The starting design was a nanobody aimed at a DUF1652 domain-containing protein from Pseudomonas. Every structure and every verdict on binding here came from computation, and nothing was measured in the lab.

Target sequence: MNMKQIAGLFEDFIPSYECHASPGAQGSITLQFDSRVTSDAHFTIQGITPERLANEQRILEISQTLQDEFALVRAGLHRKPHV

Starting nanobody: QVQLVESGGGLVQAGGSLRLSCAASGSISDIEIMGWYRQAPGKERELVAAIVAIFSAQYYADSVKGRFTISRDNAKNTVYLQMNSLKPEDTAVYYCAAFDVGIDKEYWGQGTQVTVSS

Modelled complex:
Amino acid sequence: MNMKQIAGLFEDFIPSYECHASPGAQGSITLQFDSRVTSDAHFTIQGITPERLANEQRILEISQTLQDEFALVRAGLHRKPHV
Amino acid sequence: QVQLVESGGGLVQAGGSLRLSCAASGSISDIEIMGWYRQAPGKERELVAAIVAIFSAQYYADSVKGRFTISRDNAKNTVYLQMNSLKPEDTAVYYCAAFDVGIDKEYWGQGTQVTVSS
Repeated sequence: MNMKQIAGLFEDFIPSYECHASPGAQGSITLQFDSRVTSDAHFTIQGITPERLANEQRILEISQTLQDEFALVRAGLHRKPHV
Repeated sequence: QVQLVESGGGLVQAGGSLRLSCAASGSISDIEIMGWYRQAPGKERELVAAIVAIFSAQYYADSVKGRFTISRDNAKNTVYLQMNSLKPEDTAVYYCAAFDVGIDKEYWGQGTQVTVSS
């Protein structure tokens, strides 16, 4: 599965984000997610082995995890120390 | 209890590089998010970069994207911020933060000064 096909599947499963897939270090894959809804939500995932992205079912499972992780980081982004 | 120990701040010329470290210890198994915040004089504290422990998804503020890189060494329970192409506007106190979502608790380091001269 090539980088364009991988990115397209991520966009299908997480339609609120653009996805760009590119080669990383040592044969890994880098994913860049940029929110289509808010201009300040950008996420990078590095070091993904190609096996983890080998088929649509694996990409779906990762997409579900990433949505949860993006939500956690965004919640933390807006936290401030208690006064 | 979680303790965060920061290091790596200092004085650097514009265009230079610094690497900040944040070593975490204590009850760290439930820390889901670690990140770096900064506060410049007269400004509010802002998030610079964050990393999620489980899948290593990384966030960067727009002002640092492409120049700063957050990373994690799980063996050392340490998070790093590599700061390249530093600008005077990056001058601030940089704070490490960790979030334990399970008990709704946040932990902060004491901060490390970064000063970028023109």

Residues are numbered sequentially along each chain, not by an antibody scheme. The nanobody sat across a target helix and a neighboring strand. In its CDR2 loop, Phe55 reached the target's Ile62, Thr65 and Leu66, Gln58 paired with the strand, and Tyr59 lay against the target's Phe43, Val73 and Leu77. Ile33 in CDR1 rested on the helix, while Phe99 and Asp104 in CDR3 met the target's Arg79. Each candidate was made by mutating the best nanobody so far, called the template, and was compared with it.

The first candidate carried Gln58Met. The glutamine had leaned on the target's Thr44 and shared a backbone hydrogen bond with it. This candidate was expected to be a weaker binder, and it had no reliable pose. Methionine can make the same backbone bond, so the old contacts did not explain the drop.

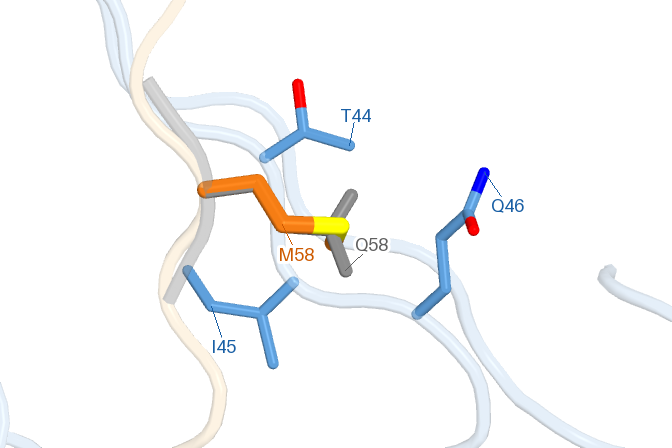
Gln58Met laid onto the earlier pose beside the target's Thr44, Ile45 and Gln46, with the old side chain gray, the new one orange and target residues blue. In every panel, a dashed line is a polar contact in that particular model; the text counts only contacts that most of the models share.

Val52Tyr, Ile54Asn, Tyr59Phe and Val101Asn came next. On the target, Val52 had touched Glu69 and Val73, Ile54 had grazed Glu69, and Val101 had rested on Leu72. Tyr59 had added a hydrogen bond to the target's Asp40 backbone to its ring contacts. The prediction was a weaker binder, again without a dependable pose. Crowding at 52 or the missing hydroxyl at 59 might have contributed, but neither was tested alone.

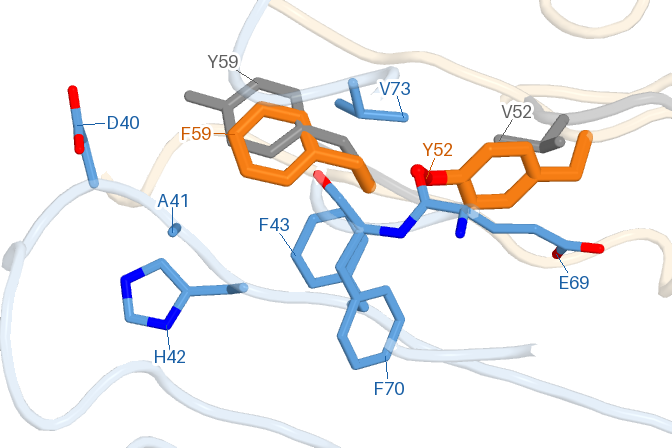
Tyr59Phe and Val52Tyr near the target's Asp40, Phe43, Glu69 and Val73.

Another candidate combined Ile33Met, Phe55Leu, Gln58Met and Phe99Ile. Ile33 had covered the target's Leu72 and Val73, and Phe55 had spanned a patch from Ile45 and Arg52 to Glu69. Gln58 had met the target's Thr44, and Phe99 its Arg79. It was expected to be a stronger binder and became the template. Met33 and Ile99 kept their partners, Leu55 retained the target's Ile62, Thr65, Leu66 and Glu69, and Met58 also reached its Gln46. The nanobody's Ala57 gained packing and a backbone bond with Glu69, while Tyr59 lost its bond to Asp40. The loop may have seated better, though Gln58Met had been unfavorable alone and no single mutation could take the credit.

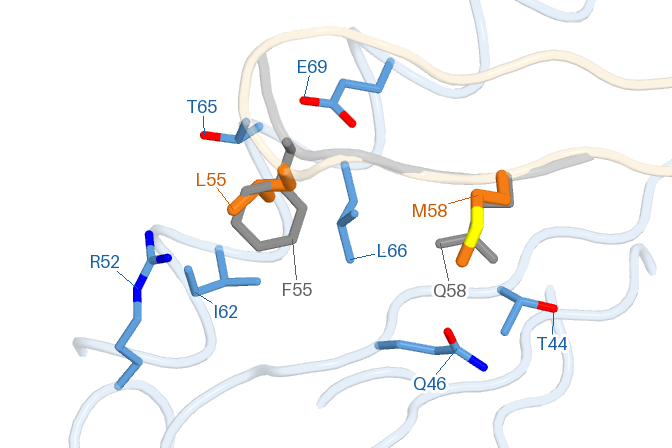
Phe55Leu and Gln58Met with the target's Thr44, Gln46, Ile62, Leu66 and Glu69.

Val52Arg and Leu55Ile changed the valine resting on the target's Glu69 and the leucine in its Ile62 and Leu66 patch. The result was expected to be a much weaker binder, with no convincing pose. Arginine could in principle pair with glutamate, but there may have been no room for it.

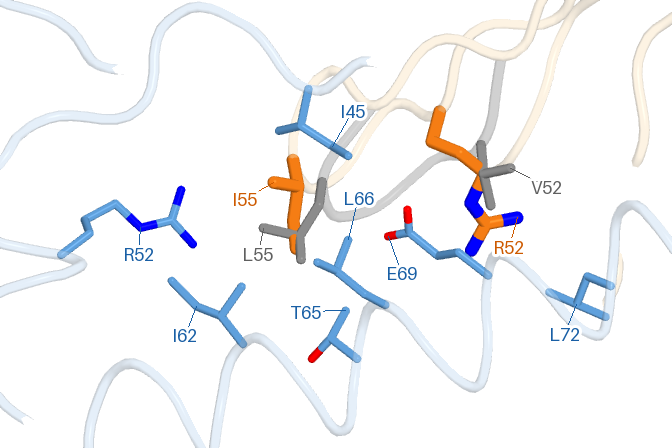
Leu55Ile and Val52Arg by the target's Ile62, Thr65, Leu66 and Glu69.

Val52Lys and Leu55Lys put positive charges at those same two contacts. A much weaker binder was predicted, and no pose could be trusted. Burying lysine against hydrophobic residues means stripping water from its charge, a cost that the target's nearby Glu69 may not have repaid.

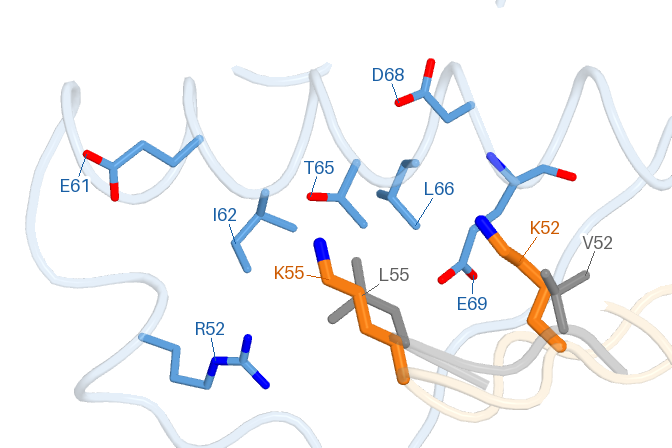
Leu55Lys and Val52Lys laid onto the earlier pose near the target's Ile62, Leu66, Asp68 and Glu69.

Met33His was paired with Asp104Ser. Met33 had lain over the target's Leu72 and Val73, while Asp104 by then only brushed its Arg79. This pair was expected to make a much weaker binder and gave no reliable pose. A rigid, polar histidine plausibly suited that oily surface poorly, although losing the charge near Arg79 could also have mattered.

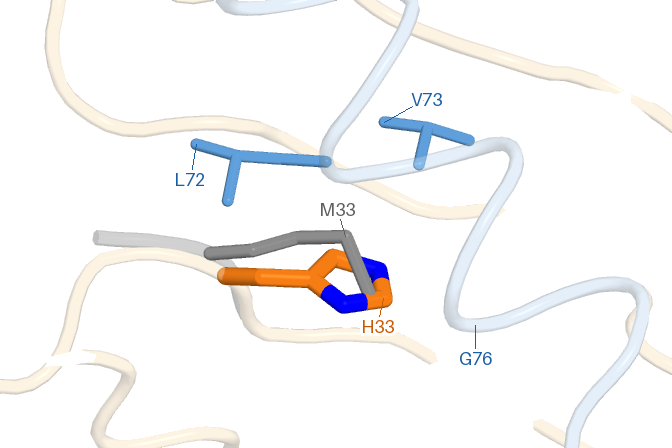
Met33His beside the target's Leu72, Val73 and Gly76.

Val52Tyr, Ile54Phe and Leu55Phe brought aromatic rings into CDR2. All three old residues had contacted the target's Glu69, with Ile54 also on Thr65 and Leu55 in its hydrophobic patch. The candidate was expected to be a much weaker binder, and its placement was uncertain. Phe55 had fitted in the starting design, so the combined bulk seemed a likelier cause than that ring alone.

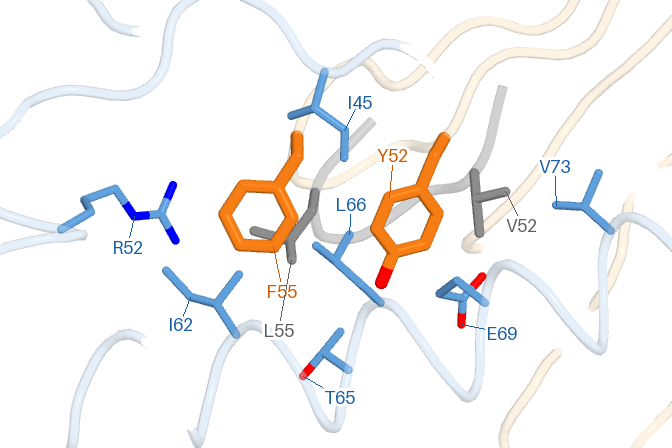
Leu55Phe and Val52Tyr near the target's Ile62, Leu66, Glu69 and Val73.

Glu32Ser and Val101Arg both bordered the target's Leu72, which Glu32 had skimmed and Val101 had pressed against. Together they were expected to give a stronger binder, and both were carried forward. Ser32 still skimmed Leu72, Arg101 lightly touched the target's Asp68 and Leu72, and the nanobody's Trp108 lost contact with the target's Pro81. Those contacts explained little, but a more positive nanobody may have suited the acidic Asp68 and Glu69.

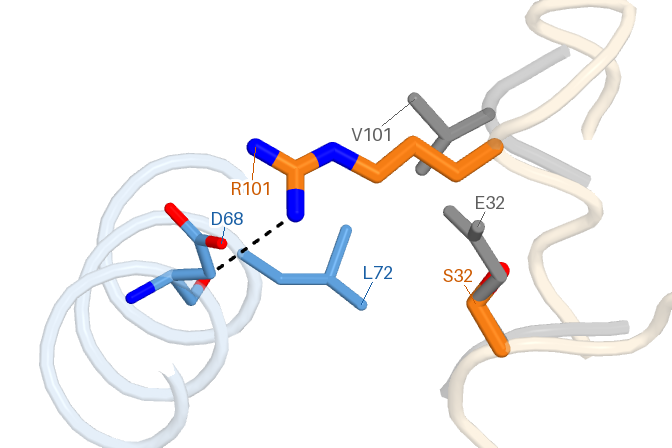
Val101Arg and Glu32Ser with the target's Asp68 and Leu72.

Leu55Phe returned alongside Tyr59Thr. Leu55 had occupied the patch around the target's Leu66, and Tyr59 had covered its Phe43, Val73 and Leu77. This candidate was expected to be a much weaker binder. Phe55 stayed in the patch and reached the target's Arg52. Thr59 bonded to the target's His42 backbone and kept Phe43, but lost Val73 and Leu77, probably because it was too short to bridge strand and helix.

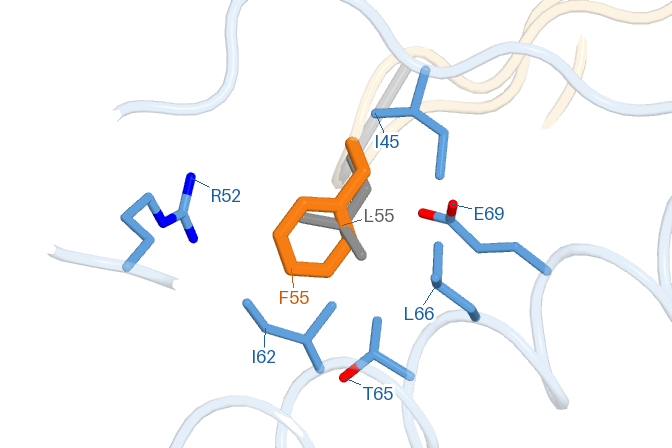
Leu55Phe among the target's Arg52, Ile62, Thr65, Leu66 and Glu69.

Met34Val, Ala53Lys and Ile54Gly followed. Met34 had no lasting target contact, Ala53 had grazed the target's Glu69, and Ile54 had touched Thr65 and made a backbone bond to Glu69. The prediction was a stronger binder, making this the new template. Val34 stayed clear of the target, Lys53 and Gly54 only brushed Glu69, and the nanobody's Arg45 met the target's Pro81. Extra positive charge or a more easily turned loop might have helped, since the mutated residues gained no firm contacts.

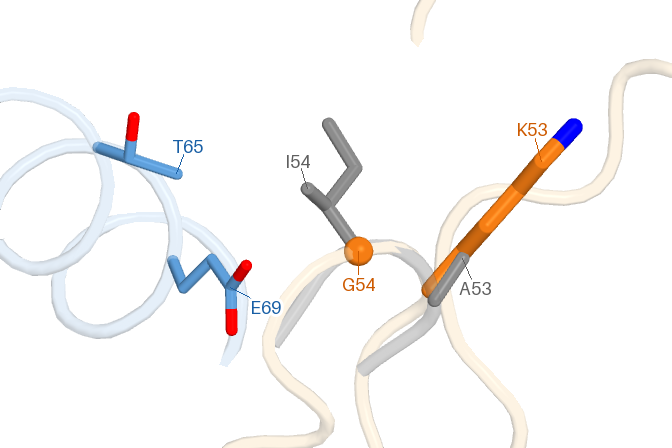
Ile54Gly and Ala53Lys near the target's Thr65 and Glu69.

Ser32Gly, Ala50Pro, Val52Ile and Glu106Asp were then tried together. Ser32 and Ala50 had lightly touched the target's Leu72 and Val73, respectively, Val52 had rested on its Glu69, and Glu106 had formed a salt bridge with its Arg79. A much weaker binder was expected, and no dependable pose emerged. Proline could have distorted the strand entering CDR2, isoleucine could have crowded the helix, or aspartate could have fallen short of Arg79.

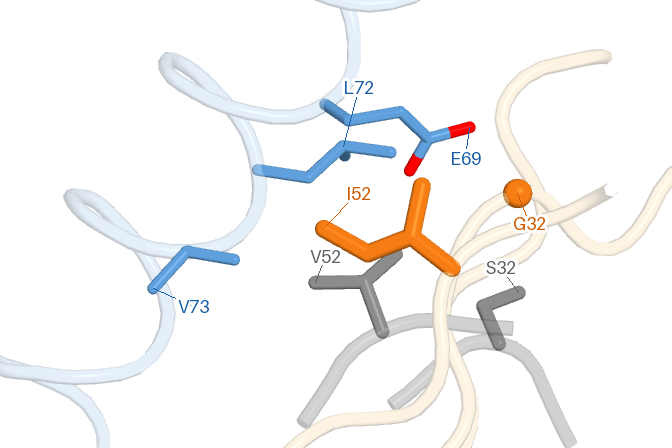
Val52Ile and Ser32Gly by the target's Glu69, Leu72 and Val73.

In the candidate with Lys53Arg, Gly54Val and Arg101Pro, the first two positions had been at the fringe of the target's Glu69, and Arg101 had bonded to its Asp68 backbone. It was expected to be a weaker binder. Val54 regained the contacts that Ile54 once made and Pro101 met the target's Leu72 and Ala75, but the nanobody's Met33 slipped off Leu72. The new packing perhaps failed to offset that loss and the removal of Arg101.

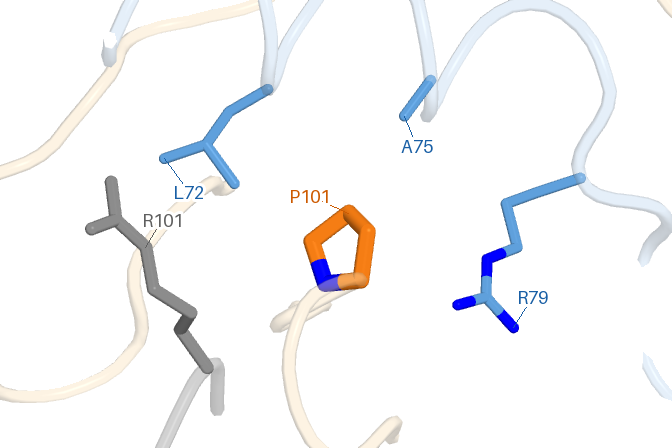
Arg101Pro, with the old binder laid onto the new pose, near the target's Leu72, Ala75 and Arg79.

Met33Leu, Lys53Ile, Gly54Arg and Ser56Gly altered the methionine on the target's Leu72 and Val73, plus three residues that had only skimmed its Glu69. Ser56 had also been near the target's Thr44 and Ile45. The combination was expected to be a weaker binder. Leu33 and Gly56 matched the old contacts, Ile53 had no lasting partner, and Arg54 formed salt bridges with the target's Asp68 and Glu69. The contacts did not account for the decline, though exposed salt bridges often add little.

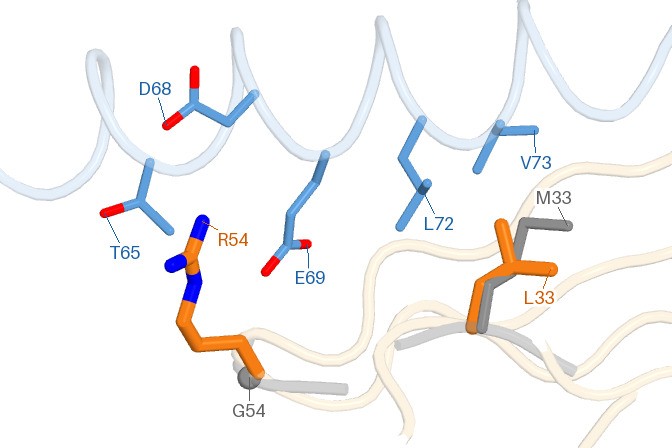
Met33Leu and Gly54Arg with the target's Thr65, Asp68, Glu69, Leu72 and Val73.

Val52Ala, Leu55Val and Ile99Met changed the residues lying on the target's Glu69, its Leu66 patch and its Arg79, respectively. This candidate was expected to be a comparable binder, so the template stayed. All three new residues kept those contacts, and Val55 added the target's Ile45. Smaller hydrophobic side chains apparently fitted at 52 and 55, at least in this combination.

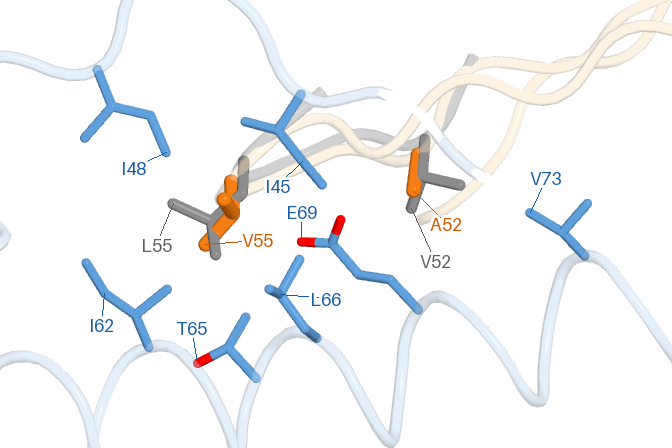
Leu55Val and Val52Ala near the target's Ile45, Ile62, Leu66 and Glu69.

Ser56Gly was next tested alone, replacing a serine in faint contact with the target's Thr44, Ile45 and Glu69. It was expected to produce a stronger binder and joined the template. Gly56 made a backbone hydrogen bond to Glu69. Glycine allows backbone angles that other residues resist, which probably let the loop turn toward the glutamate. The other mutations in its earlier candidate may have masked this benefit.

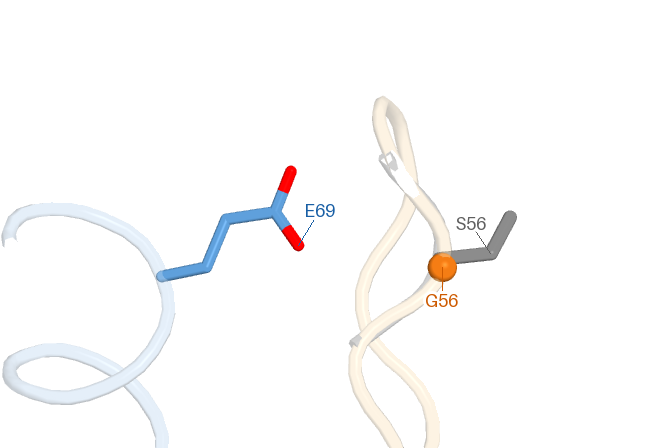
Ser56Gly beside the target's Glu69.

Ser32Thr, Met33Asn and Ala57Leu came as a set. Ser32 had grazed the target's Leu72, and Met33 had covered Leu72 and Val73. Ala57 had nestled against the target's Ile45, Glu69 and Phe70, bonding to Glu69 through its backbone. A weaker binder was predicted. Asn33 lost Val73, and although Leu57 reached the target's Phe43, the backbone bonds from nanobody residues 55, 56 and 57 to Glu69 all disappeared. The larger leucine may have pried the loop away.

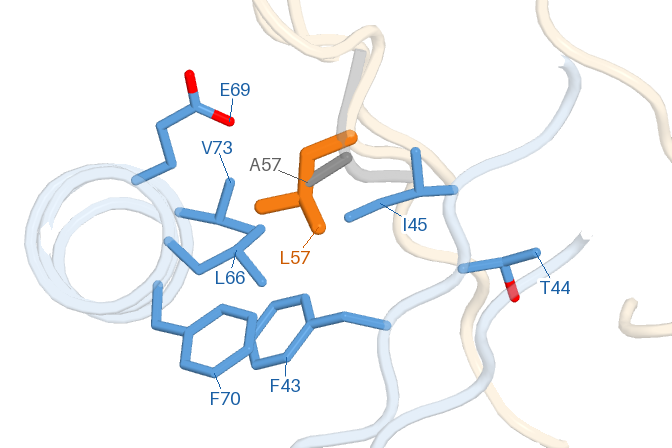
Ala57Leu among the target's Phe43, Ile45, Glu69 and Phe70.

Leu55Gly, Tyr59Arg and Arg101Ile replaced the leucine on the target's Ile62, Thr65 and Leu66, the tyrosine on its Phe43, Val73 and Leu77, and the arginine near its Asp68. The candidate was expected to be a much weaker binder, and it docked differently. Gly55 had no steady partner, Arg59 kept only Leu77, and Ile101 moved to the target's Ser16, Gln67, Phe70 and Ala71. Removing both hydrophobic anchors likely released the original pose.

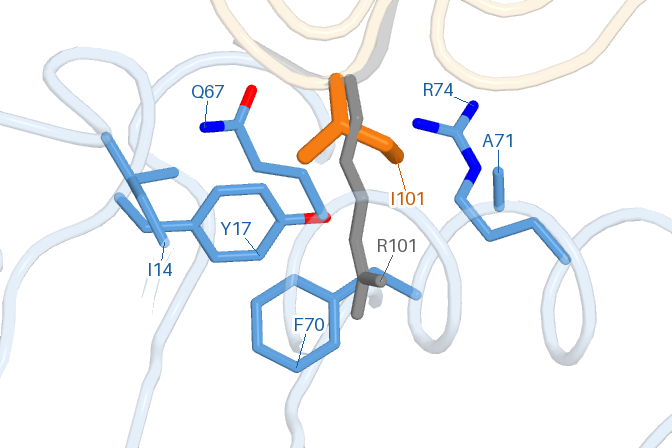
Arg101Ile, with the old binder laid onto the new pose, near the target's Gln67, Phe70 and Ala71.

Tyr59Arg on its own swapped out the ring covering the target's Phe43, Val73 and Leu77. This too was expected to be a much weaker binder. Arg59 gained a salt bridge and a hydrogen bond with the target's Asp40 but lost Leu77. The nanobody's Glu44, Gly56 and Asp62 also lost their bonds to the target's Lys80, Glu69 and His42, respectively. A new charge pair was apparently a poor trade for the tyrosine's fit.

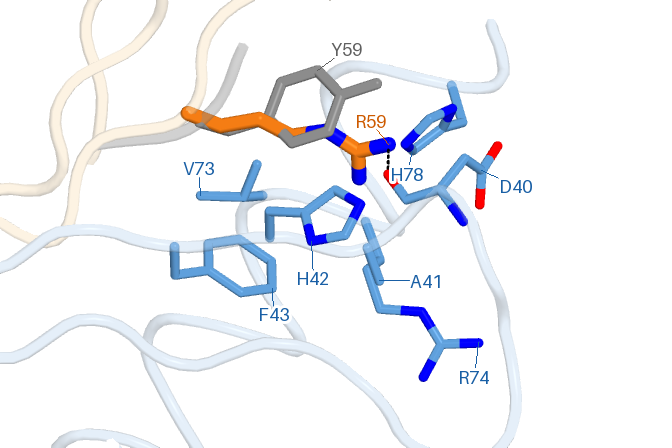
Tyr59Arg with the target's Asp40, His42, Phe43 and Val73.

Ser32Trp, Met58Tyr, Tyr59His and Ile99Phe placed rings at four positions. The old residues had touched, in order, the target's Leu72, its Thr44 and Gln46, its Phe43, Val73 and Leu77, and its Arg79. The expectation was a much weaker binder. Trp32 settled on Leu72, Tyr58 bonded to Gln46, and His59 kept the tyrosine's partners while bonding to the target's His42 backbone, yet Gly56 lost its bond to Glu69. The added bulk or the smaller, more polar ring at 59 may have shifted the loop.

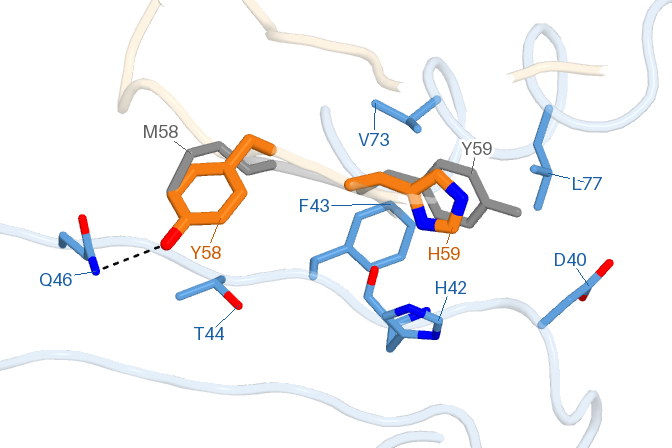
Tyr59His and Met58Tyr near the target's His42, Phe43, Thr44, Gln46 and Leu77.

The best design overall was the template that had gained Ser56Gly alone. It also carried Glu32Ser, Ile33Met, Met34Val, Ala53Lys, Ile54Gly, Phe55Leu, Gln58Met, Phe99Ile and Val101Arg. With a confidently modelled interface, it was expected to be a much stronger binder than the start.

Final nanobody: QVQLVESGGGLVQAGGSLRLSCAASGSISDISMVGWYRQAPGKERELVAAIVKGLGAMYYADSVKGRFTISRDNAKNTVYLQMNSLKPEDTAVYYCAAIDRGIDKEYWGQGTQVTVSS

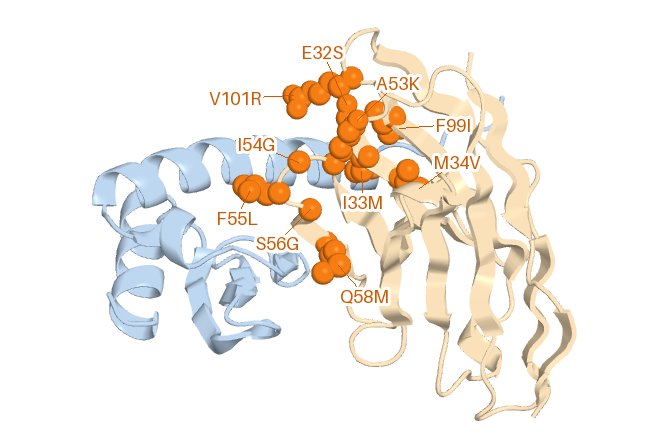
The final complex, with the target pale blue, the nanobody pale orange and side chains that differ from the start as orange spheres.

For this target, the predictions favored a compact CDR2 whose backbone at 55, 56 and 57 bonded to the target's Glu69, with glycine at 56 and alanine at 57. Position 55 suited a medium hydrophobic side chain against the target's Ile62, Thr65 and Leu66, and position 58 paired its backbone with the target's Thr44. Tyrosine was preferred at 59, bridging the target's Phe43, Val73 and Leu77. Around that core, the favored design had methionine at 33 over the target's Leu72 and Val73, Ile99 and Glu106 on its Arg79, and positive residues at 53 and 101 near its acidic patch.

The predictions argued against replacing Tyr59, enlarging the nanobody's Val52 or Ala57, putting lysine or glycine at 55, and making position 33 polar. Most of these warnings came from combined mutations, with Tyr59Arg the one shown in isolation. New salt bridges and extra packing did not make up for disturbing the hydrophobic anchors or the loop's backbone bonds to Glu69.